# Shaping a nanobody against a Budviciaceae phage tail protein

A lone tyrosine is the only aromatic residue in a largely helical site on a phage tail protein from Budviciaceae. Around it lies a mixture of aliphatic, polar and charged side chains.

Target sequence: MPLQPHKSNEIRFSMKSLKEQLLTPTKSAVKKNILGADVFIRRLTAQELLDYDEQAERIRESGTAQQQSVHSVEFILNALVDADGNALPVGDLPSAMELLAVHDNPALVDALVEVQKHSVIKIEEAEKNS

Starting nanobody: EVQLQASGGGFVQPGGSLRLSCAASGYIFFNSAMGWFRQAPGKEREFVSAIRRRSGDTTYYADSVKGRFTISRDNSKNTVYLQMNSLRAEDTATYYCAPALPGFFGESEKGYIYWGQGTQVTVSS

The predicted pose of the binder on its target:
């Protein structure tokens, strides 16, 4: 039910609580060439980064080499989004095992590092100025 | 914003000791692994030592410093230390500390970021 026309700012009259505003961050997507494809990547949340780091350590301590590789490649896949920062359709992405089957380790490591830097580094242009 | 302050460098005679400190701020979410690297003039930056928080005991050392250097961590101060004993002239370098990217723990500097300014260690008579 549209309450009333109001220029382009109709939604402001239904503003969410401060709590809801703080829990609704702006989505973002940055275009990158990853593993030979032009893709969009997002930044993972602080909780996602903590969970990834804890799981990576558990796998390193008691997991197989395959589990370690899959977990690392899954970080790359989890960061991929559409141009608007939304989740990609189910089936649009390969599995981690499919990526492991076709890419060498240096390529996968380089991709992983680039995607992870985007989640950790705030100022990327400072790195370009040598 | 991540900030890293390495300190404790100085001049020391061969056989002497120094203790380096690296205090990190703004890096609360990646406080799982920290590494020390060094670079002598005209040489490439090389790995020295790393420590992982999760197990509390996991440490790693380059062969050239093993047995002489000890890395430790005080998680309450978010600080990593490098105790350097039996120093040699070839240990002269600028020492840098850096946090590891999520899931990294190894010798490759590709997995470390936010290198800071470093602290100079000079070993000479």
């Amino acid at each position: 039910m549209p309450l009333q026309p109001h220029k382009s700012n109709e939604i402001r009259f239904s503003m969410k609580s401060l709590k809801e505003q703080l829990l609704t961050p702006t989505k973002s997507a940055v275009k990158k060439n990853i593993l030979g494809a032009d893709v969009f990547i997002r930044r993972l949340t602080a909780q996602e980064l903590l969970d990834y780091d804890e799981q990576a350590e558990r796998i390193r301590e008691s997991g197989t080499a395959q589990q370690q590789s899959v977990h690392s490649v899954e970080f790359i896949l989890n960061a991929l989004v559409d141009a608007d920062g939304n989740a990609l359709p189910v089936g649009d992405l390969p599995s981690a095992m499919e990526l492991l089957a076709v890419h060498d380790n240096p390529a996968l490591v380089d991709a992983l590092v680039e995607v992870q830097k985007h989640s950790v580094i705030k100022i990327e242009e400072a790195e370009k100025n040598s | 914003e991540v900030q890293l302050q390495a300190s404790g460098g100085g001049f020391v005679q061969p056989g002497g000791s120094l203790r380096l400190s690296c205090a990190a701020s703004g890096y609360i979410f990646f406080n799982s692994a920290m590494g020390w690297f060094r670079q002598a003039p005209g040489k490439e930056r090389e790995f020295v030592s790393a420590i992982r928080r999760r197990s509390g005991d996991t440490t790693y050392y380059a062969d050239s410093v093993k047995g002489r250097f000890t890395i430790s961590r005080d998680n309450s101060k978010n600080t990593v230390y490098l105790q350097m004993n039996s120093l040699r002239a070839e240990d002269t370098a600028t020492y840098y500390c850096a946090p590891a990217l999520p899931g990294f723990f190894g010798e490759s500097e590709k997995g470390y970021i936010y290198w800071g300014q470093g602290t100079q260690v000079t070993v000479s008579s």

All structures and effects on binding are computed predictions, not measurements. Each round alters the current lead, the best binder so far.

## Asn31→Phe + Phe105→Trp

Binder Asn31, in CDR1, has no steady target contact, while Phe105, in CDR3, grazes target Arg60. The bottom line on the pair is improved predicted binding, and both changes are kept. Phe31 finds no steady partner, but Trp105 lies against target Ala56, Glu57 and Arg60. The larger ring probably covers this helix better, although neither change is tested alone.

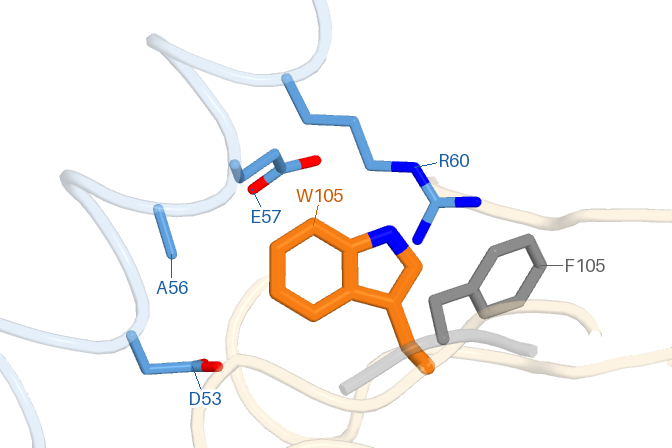
Phe105→Trp beside target Ala56, Glu57 and Arg60, with the old side chain gray, the new one orange and target residues blue. The close-ups each come from a single predicted structure, whose polar contacts are dashed; the discussion ignores those that don't recur across predictions.

## Gly26→Arg

Gly26, in CDR1, makes no lasting contact. With arginine in place, the target is predicted to be engaged about as well as by the current lead, which stands. Arg26 also lacks a partner, so its charge probably goes unused.

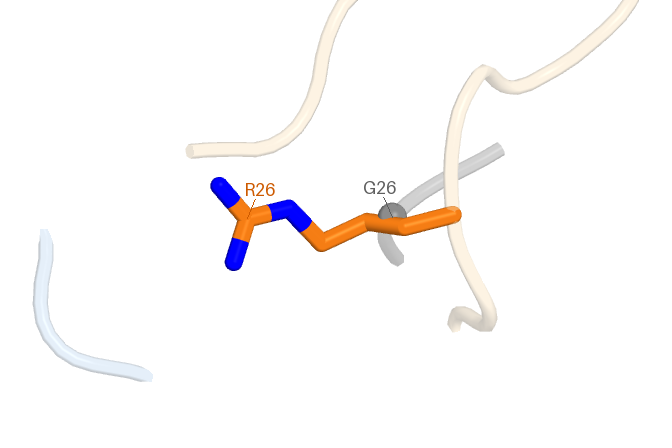
Gly26→Arg, with no target residue near enough to draw.

## Ile28→Thr

Nearby binder Ile28 likewise has no steady contact. Given threonine, the variant is expected to roughly equal the current lead in binding, and Ile28 stays. Thr28 gains no contact, suggesting that polarity matters little here.

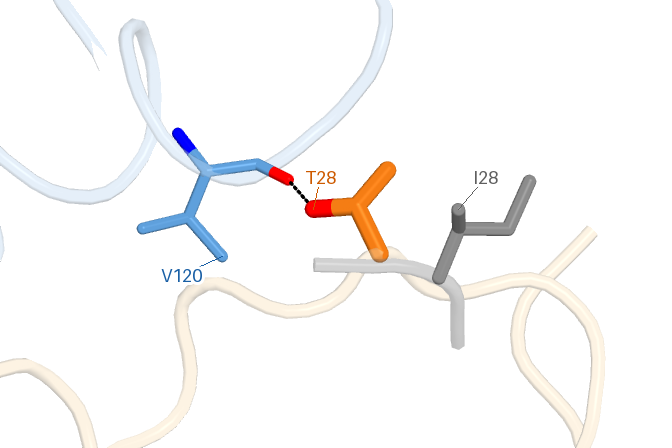
Ile28→Thr near target Val120.

## Ser32→His + Phe104→Ser

Ser32, in CDR1, brushes target Asp53, and Phe104, in CDR3, rests on target Val109, Leu112 and Val113. The result is poorer predicted binding, and both changes are dropped. The binder shifts, with His32 meeting target Val120 and Ser104 scarcely reaching target Gln116. Lost hydrophobic cover is a plausible cause, but the histidine may also contribute.

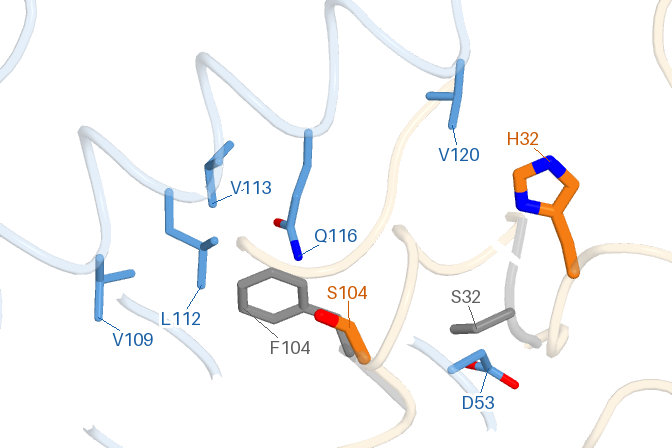
Ser32→His + Phe104→Ser among target Asp53, Val109, Leu112, Val113, Gln116 and Val120.

## Leu101→Asp

Leu101, in CDR3, lies against target Gln116 and Val120. With aspartate in place, modelled binding is far worse than for the current lead, so leucine stays. No reliable placement of the binder emerges. Burying a carboxylate against this partly nonpolar surface is probably costly.

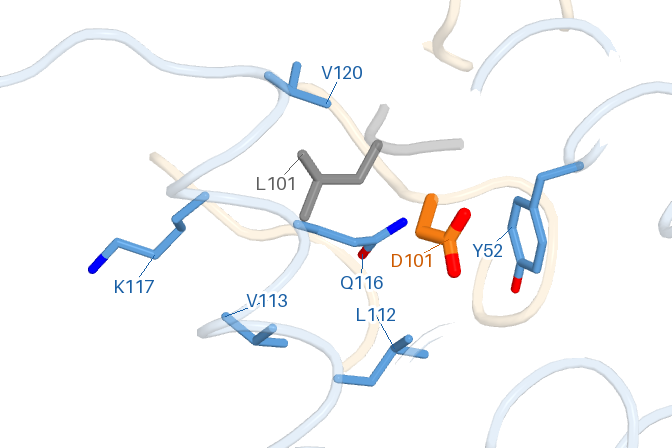
Leu101→Asp near target Val113, Gln116 and Val120.

## Tyr114→Gln

In the current lead, CDR3 residue Tyr114 only skims target Asn129. Given glutamine, the variant is expected to surpass that lead in binding, and replaces it. Gln114 settles against target Ile121, while binder Phe30 trades target Ala46 for Asp53 and binder Leu101 reaches target Lys117. Closer contact with the Ile121 loop may explain the gain.

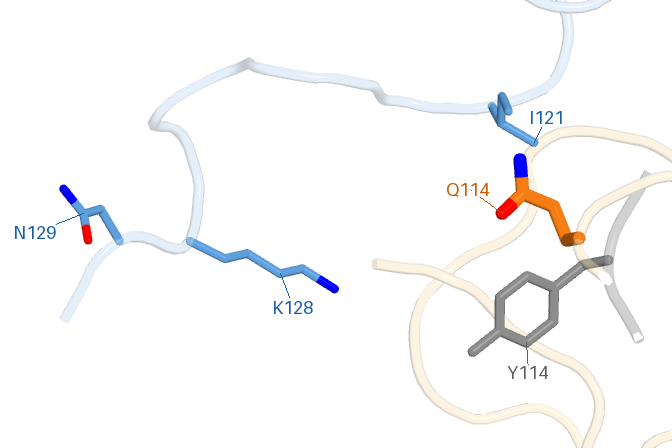
Tyr114→Gln with target Ile121, Lys128 and Asn129.

## Ile113→Leu

Ile113, in CDR3, leans on target Lys117. The bottom line on leucine is much poorer predicted binding, and the change is discarded. Leu113 contacts target Val120 and Ile121 instead. Elsewhere, binder Arg52 loses its salt bridge to target Asp53, and binder Pro102 its packing against target Gln116. Moving a single branch point appears to unsettle distant contacts.

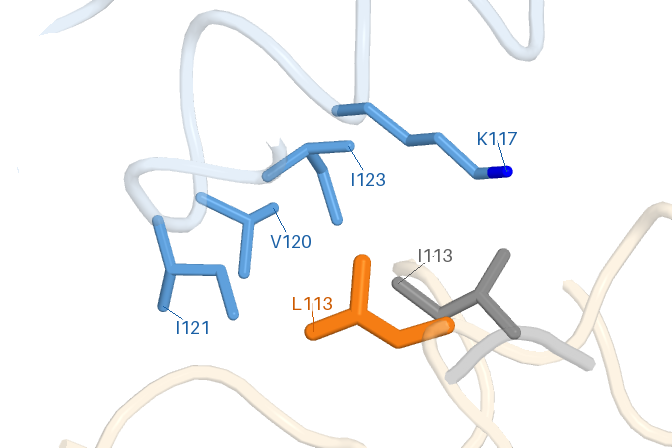
Ile113→Leu beside target Lys117, Val120 and Ile121.

## Phe30→Tyr

Phe30, in CDR1, covers target Leu49, Leu50 and Asp53. With tyrosine in place, predicted binding is about level with the current lead, which keeps Phe30. Tyr30 hydrogen-bonds to target Asp53 but leaves Leu49, so a polar gain may offset a hydrophobic loss.

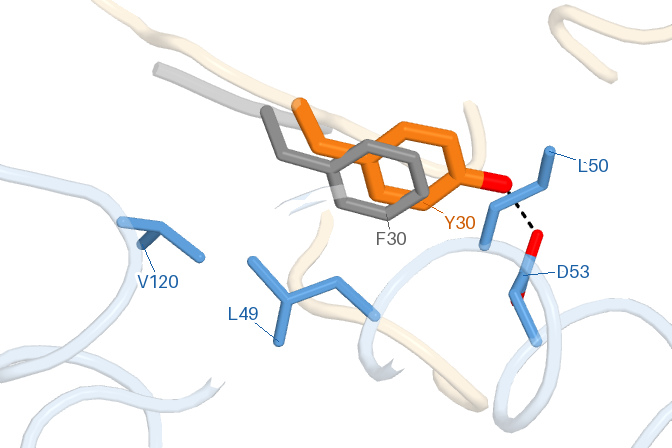
Phe30→Tyr with target Leu49, Leu50 and Asp53.

## Trp105→Pro

Binder Trp105 spans target Ala56, Glu57 and Arg60. Given proline, the variant is expected to fall short of the current lead in binding, and is set aside. Pro105 only grazes target Arg60. Its small ring probably cannot replace the indole surface, and may also constrain CDR3.

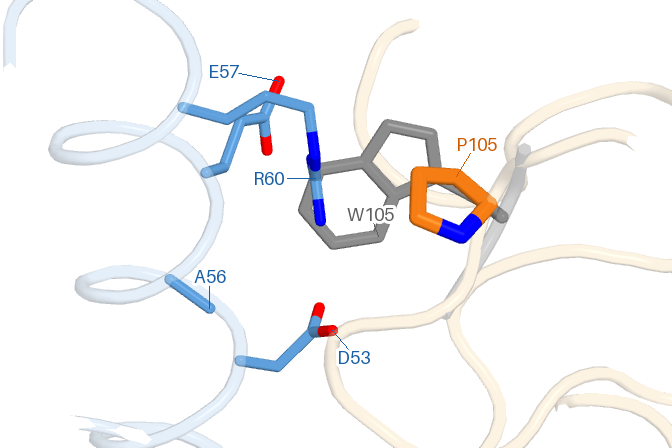
Trp105→Pro beside target Ala56, Glu57 and Arg60.

## Phe30→Tyr + Ser32→Val

Binder Phe30 sits on target Leu49, Leu50 and Asp53, the last lightly touched by binder Ser32. The outcome is weaker predicted binding, and neither change is kept. Tyr30 now meets target Ala46, Leu49 and Val120, while Val32 has no steady contact. Since tyrosine alone is neutral, valine is implicated, at least in this pairing, perhaps because it offers target Asp53 no hydroxyl.

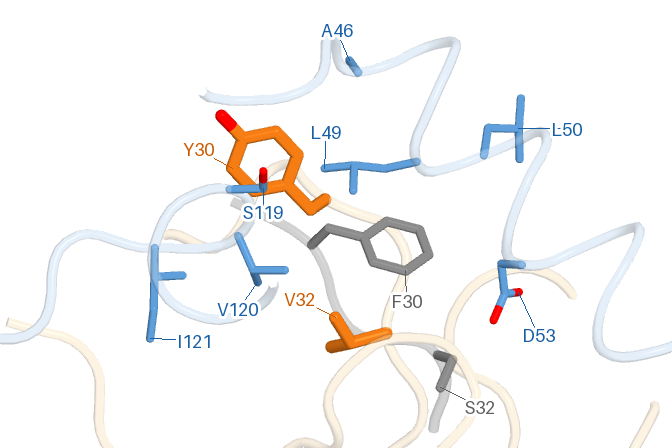
Phe30→Tyr + Ser32→Val among target Ala46, Leu49, Leu50, Asp53 and Val120.

## Phe29→Gly

Phe29, in CDR1, rests on target Val120 and Ile121 and shares a backbone hydrogen bond with Val120. With glycine in place, the target is predicted to be held about as well as by the current lead, which is retained. Gly29 hardly touches target Val120, yet the lost contacts carry no evident cost, suggesting that the ring adds little.

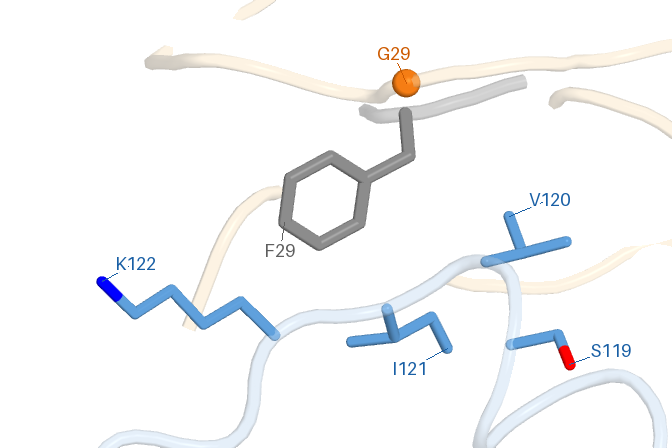
Phe29→Gly beside target Val120 and Ile121.

## Arg52→Gly

Binder Arg52, in CDR2, forms salt bridges with target Asp53 and Glu57. The bottom line on glycine is far poorer predicted binding, and arginine stays. The binder has no dependable modelled position, probably because this acidic pair loses a shared countercharge.

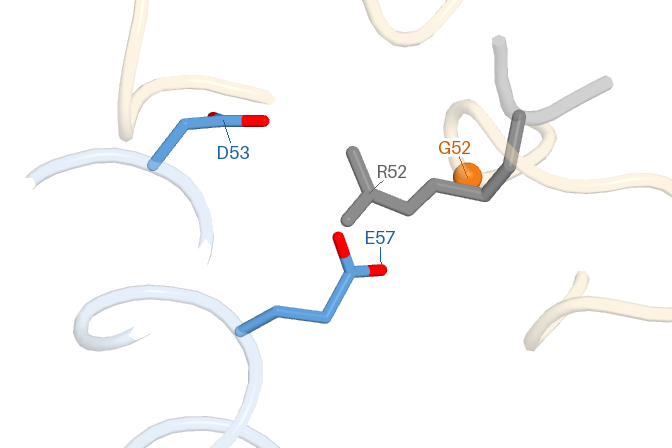
Arg52→Gly with target Asp53 and Glu57.

## Arg52→Asn

The same arginine, bridging target Asp53 and Glu57, next becomes asparagine. With the amide in place, predicted binding is far below that of the current lead, which stands. Again no reliable arrangement emerges. Polarity alone seems insufficient without arginine's charge and reach.

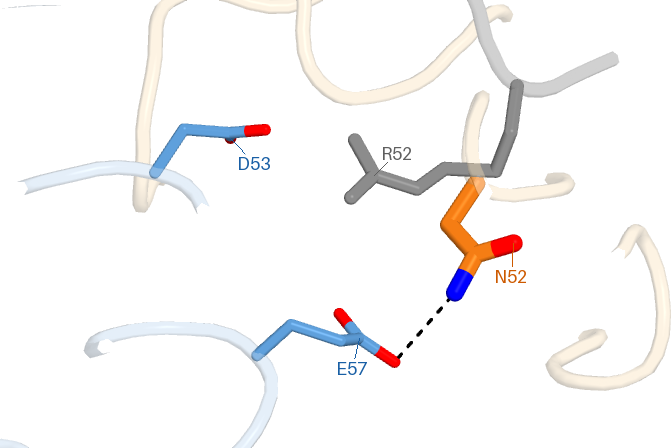
Arg52→Asn with target Asp53 and Glu57.

## Phe29→Arg

Binder Phe29 still lies along target Val120 and Ile121. Given arginine, the variant is expected to bind better than the current lead, and is carried forward. Arg29 keeps the backbone bond to target Val120 and adds a hydrogen bond to the backbone of target Ser119, while binder Tyr27 reaches target Lys122. As the ring is dispensable, these additions probably supply the gain, despite the like charge of target Arg43 nearby.

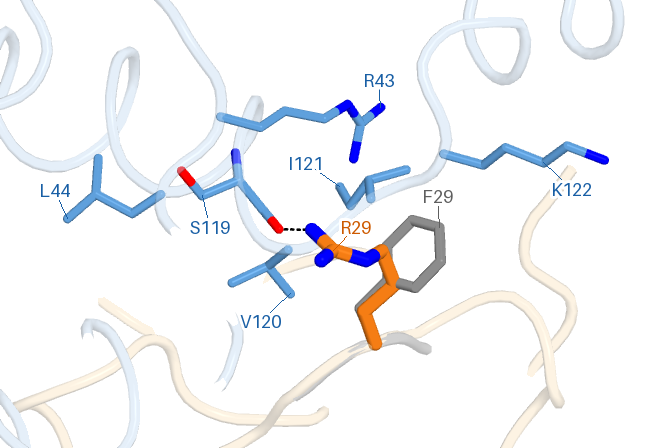
Phe29→Arg among target Arg43, Ser119, Val120 and Lys122.

## Trp105→Arg

Binder Trp105 covers target Ala56, Glu57 and Arg60. The result with arginine is much weaker predicted binding, so tryptophan remains. Arg105 forms a salt bridge with target Glu57 but approaches the positive Arg60. The binder shifts, and its Arg29 loses the backbone bond to target Val120. Taken with phenylalanine and proline, this suggests that the patch prefers a broad, uncharged ring.

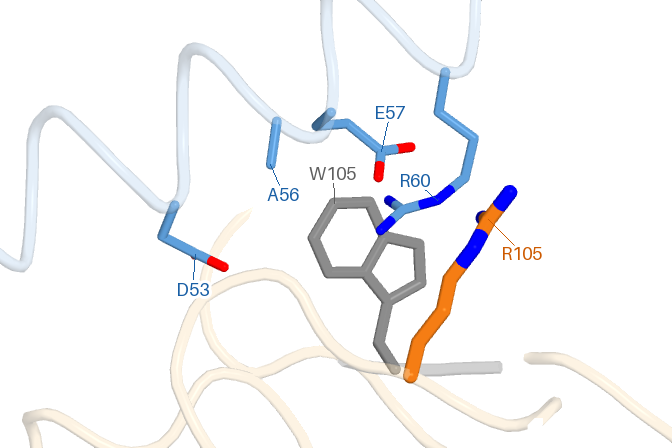
Trp105→Arg beside target Ala56, Glu57 and Arg60.

## Pro102→Val

Pro102, in CDR3, nestles among target Tyr52, Gln116 and Val120, its backbone hydrogen-bonded to Gln116. With valine in place, the target is predicted to be engaged far worse than by the current lead, and proline stays. Val102 keeps that bond but lies against target Leu49, Tyr52 and Asp53, and binder Arg29 loses its backbone bond to target Val120. Proline's rigidity probably helps seat both loops.

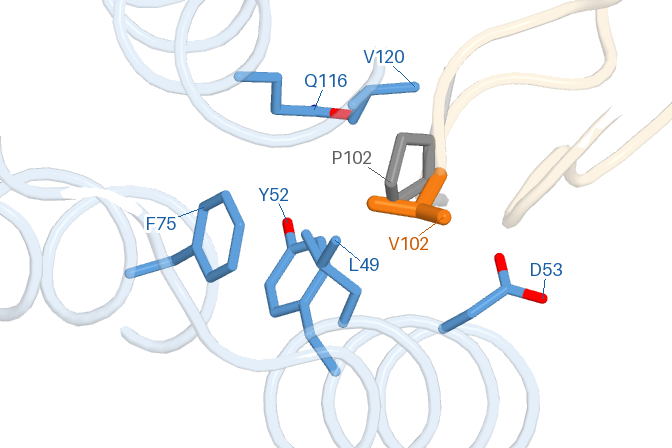
Pro102→Val among target Leu49, Tyr52, Asp53, Gln116 and Val120.

## Gln114→Phe

Binder Gln114 rests on target Ile121. Given phenylalanine, the variant is expected to surpass the current lead in binding, and is adopted. Phe114 covers target Val120 as well as Ile121, and binder Tyr27 moves its packing from target Lys122 to Glu125. A nonpolar ring plausibly suits this aliphatic pair. The earlier tyrosine may sit differently because of its hydroxyl, although other residues also differ between those designs.

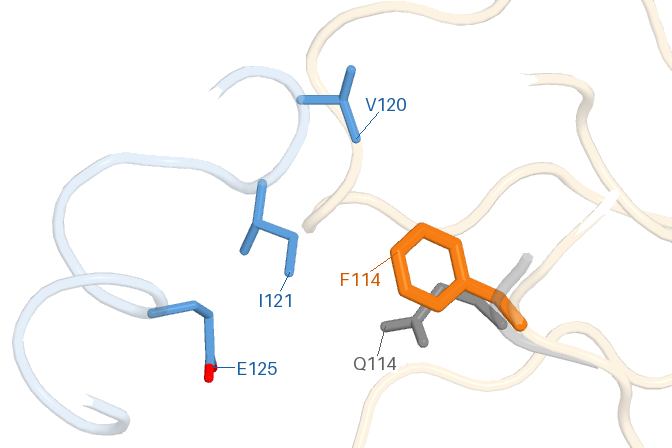
Gln114→Phe with target Val120, Ile121 and Glu125.

## Phe29→Arg + Asn31→Phe + Phe105→Trp + Tyr114→Phe

The best design overall carries these four changes. Its interface is modelled with confidence, and it is predicted to bind far better than the starting nanobody.

Final sequence: EVQLQASGGGFVQPGGSLRLSCAASGYIRFFSAMGWFRQAPGKEREFVSAIRRRSGDTTYYADSVKGRFTISRDNSKNTVYLQMNSLRAEDTATYYCAPALPGFWGESEKGYIFWGQGTQVTVSS

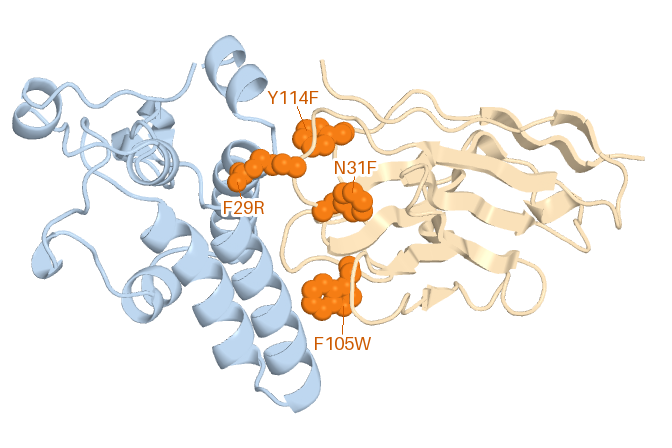
The final complex, with the target pale blue, the binder pale orange and side chains that differ from the start as orange spheres.

Along the target helix bearing Asp53 and Glu57, the predictions favor a long, positive side chain at binder position 52 to bridge both acids. Around it they favor an aromatic ring at binder position 30, a small polar serine at 32 and a broad tryptophan at 105. Against the target surface from Leu112 to Ile121, they favor a hydrophobic CDR3 with Leu101, a rigid Pro102, Phe114 and probably Phe104, together with isoleucine rather than leucine at 113. At binder position 29, they prefer an arginine able to hydrogen-bond to the target backbone.

The predictions disfavor removing the charge of binder Arg52, introducing aspartate at 101 or arginine at 105, and reshaping CDR3 with valine at 102 or proline at 105. The side chains tried at binder positions 26 and 28 make no steady contact and offer no expected benefit.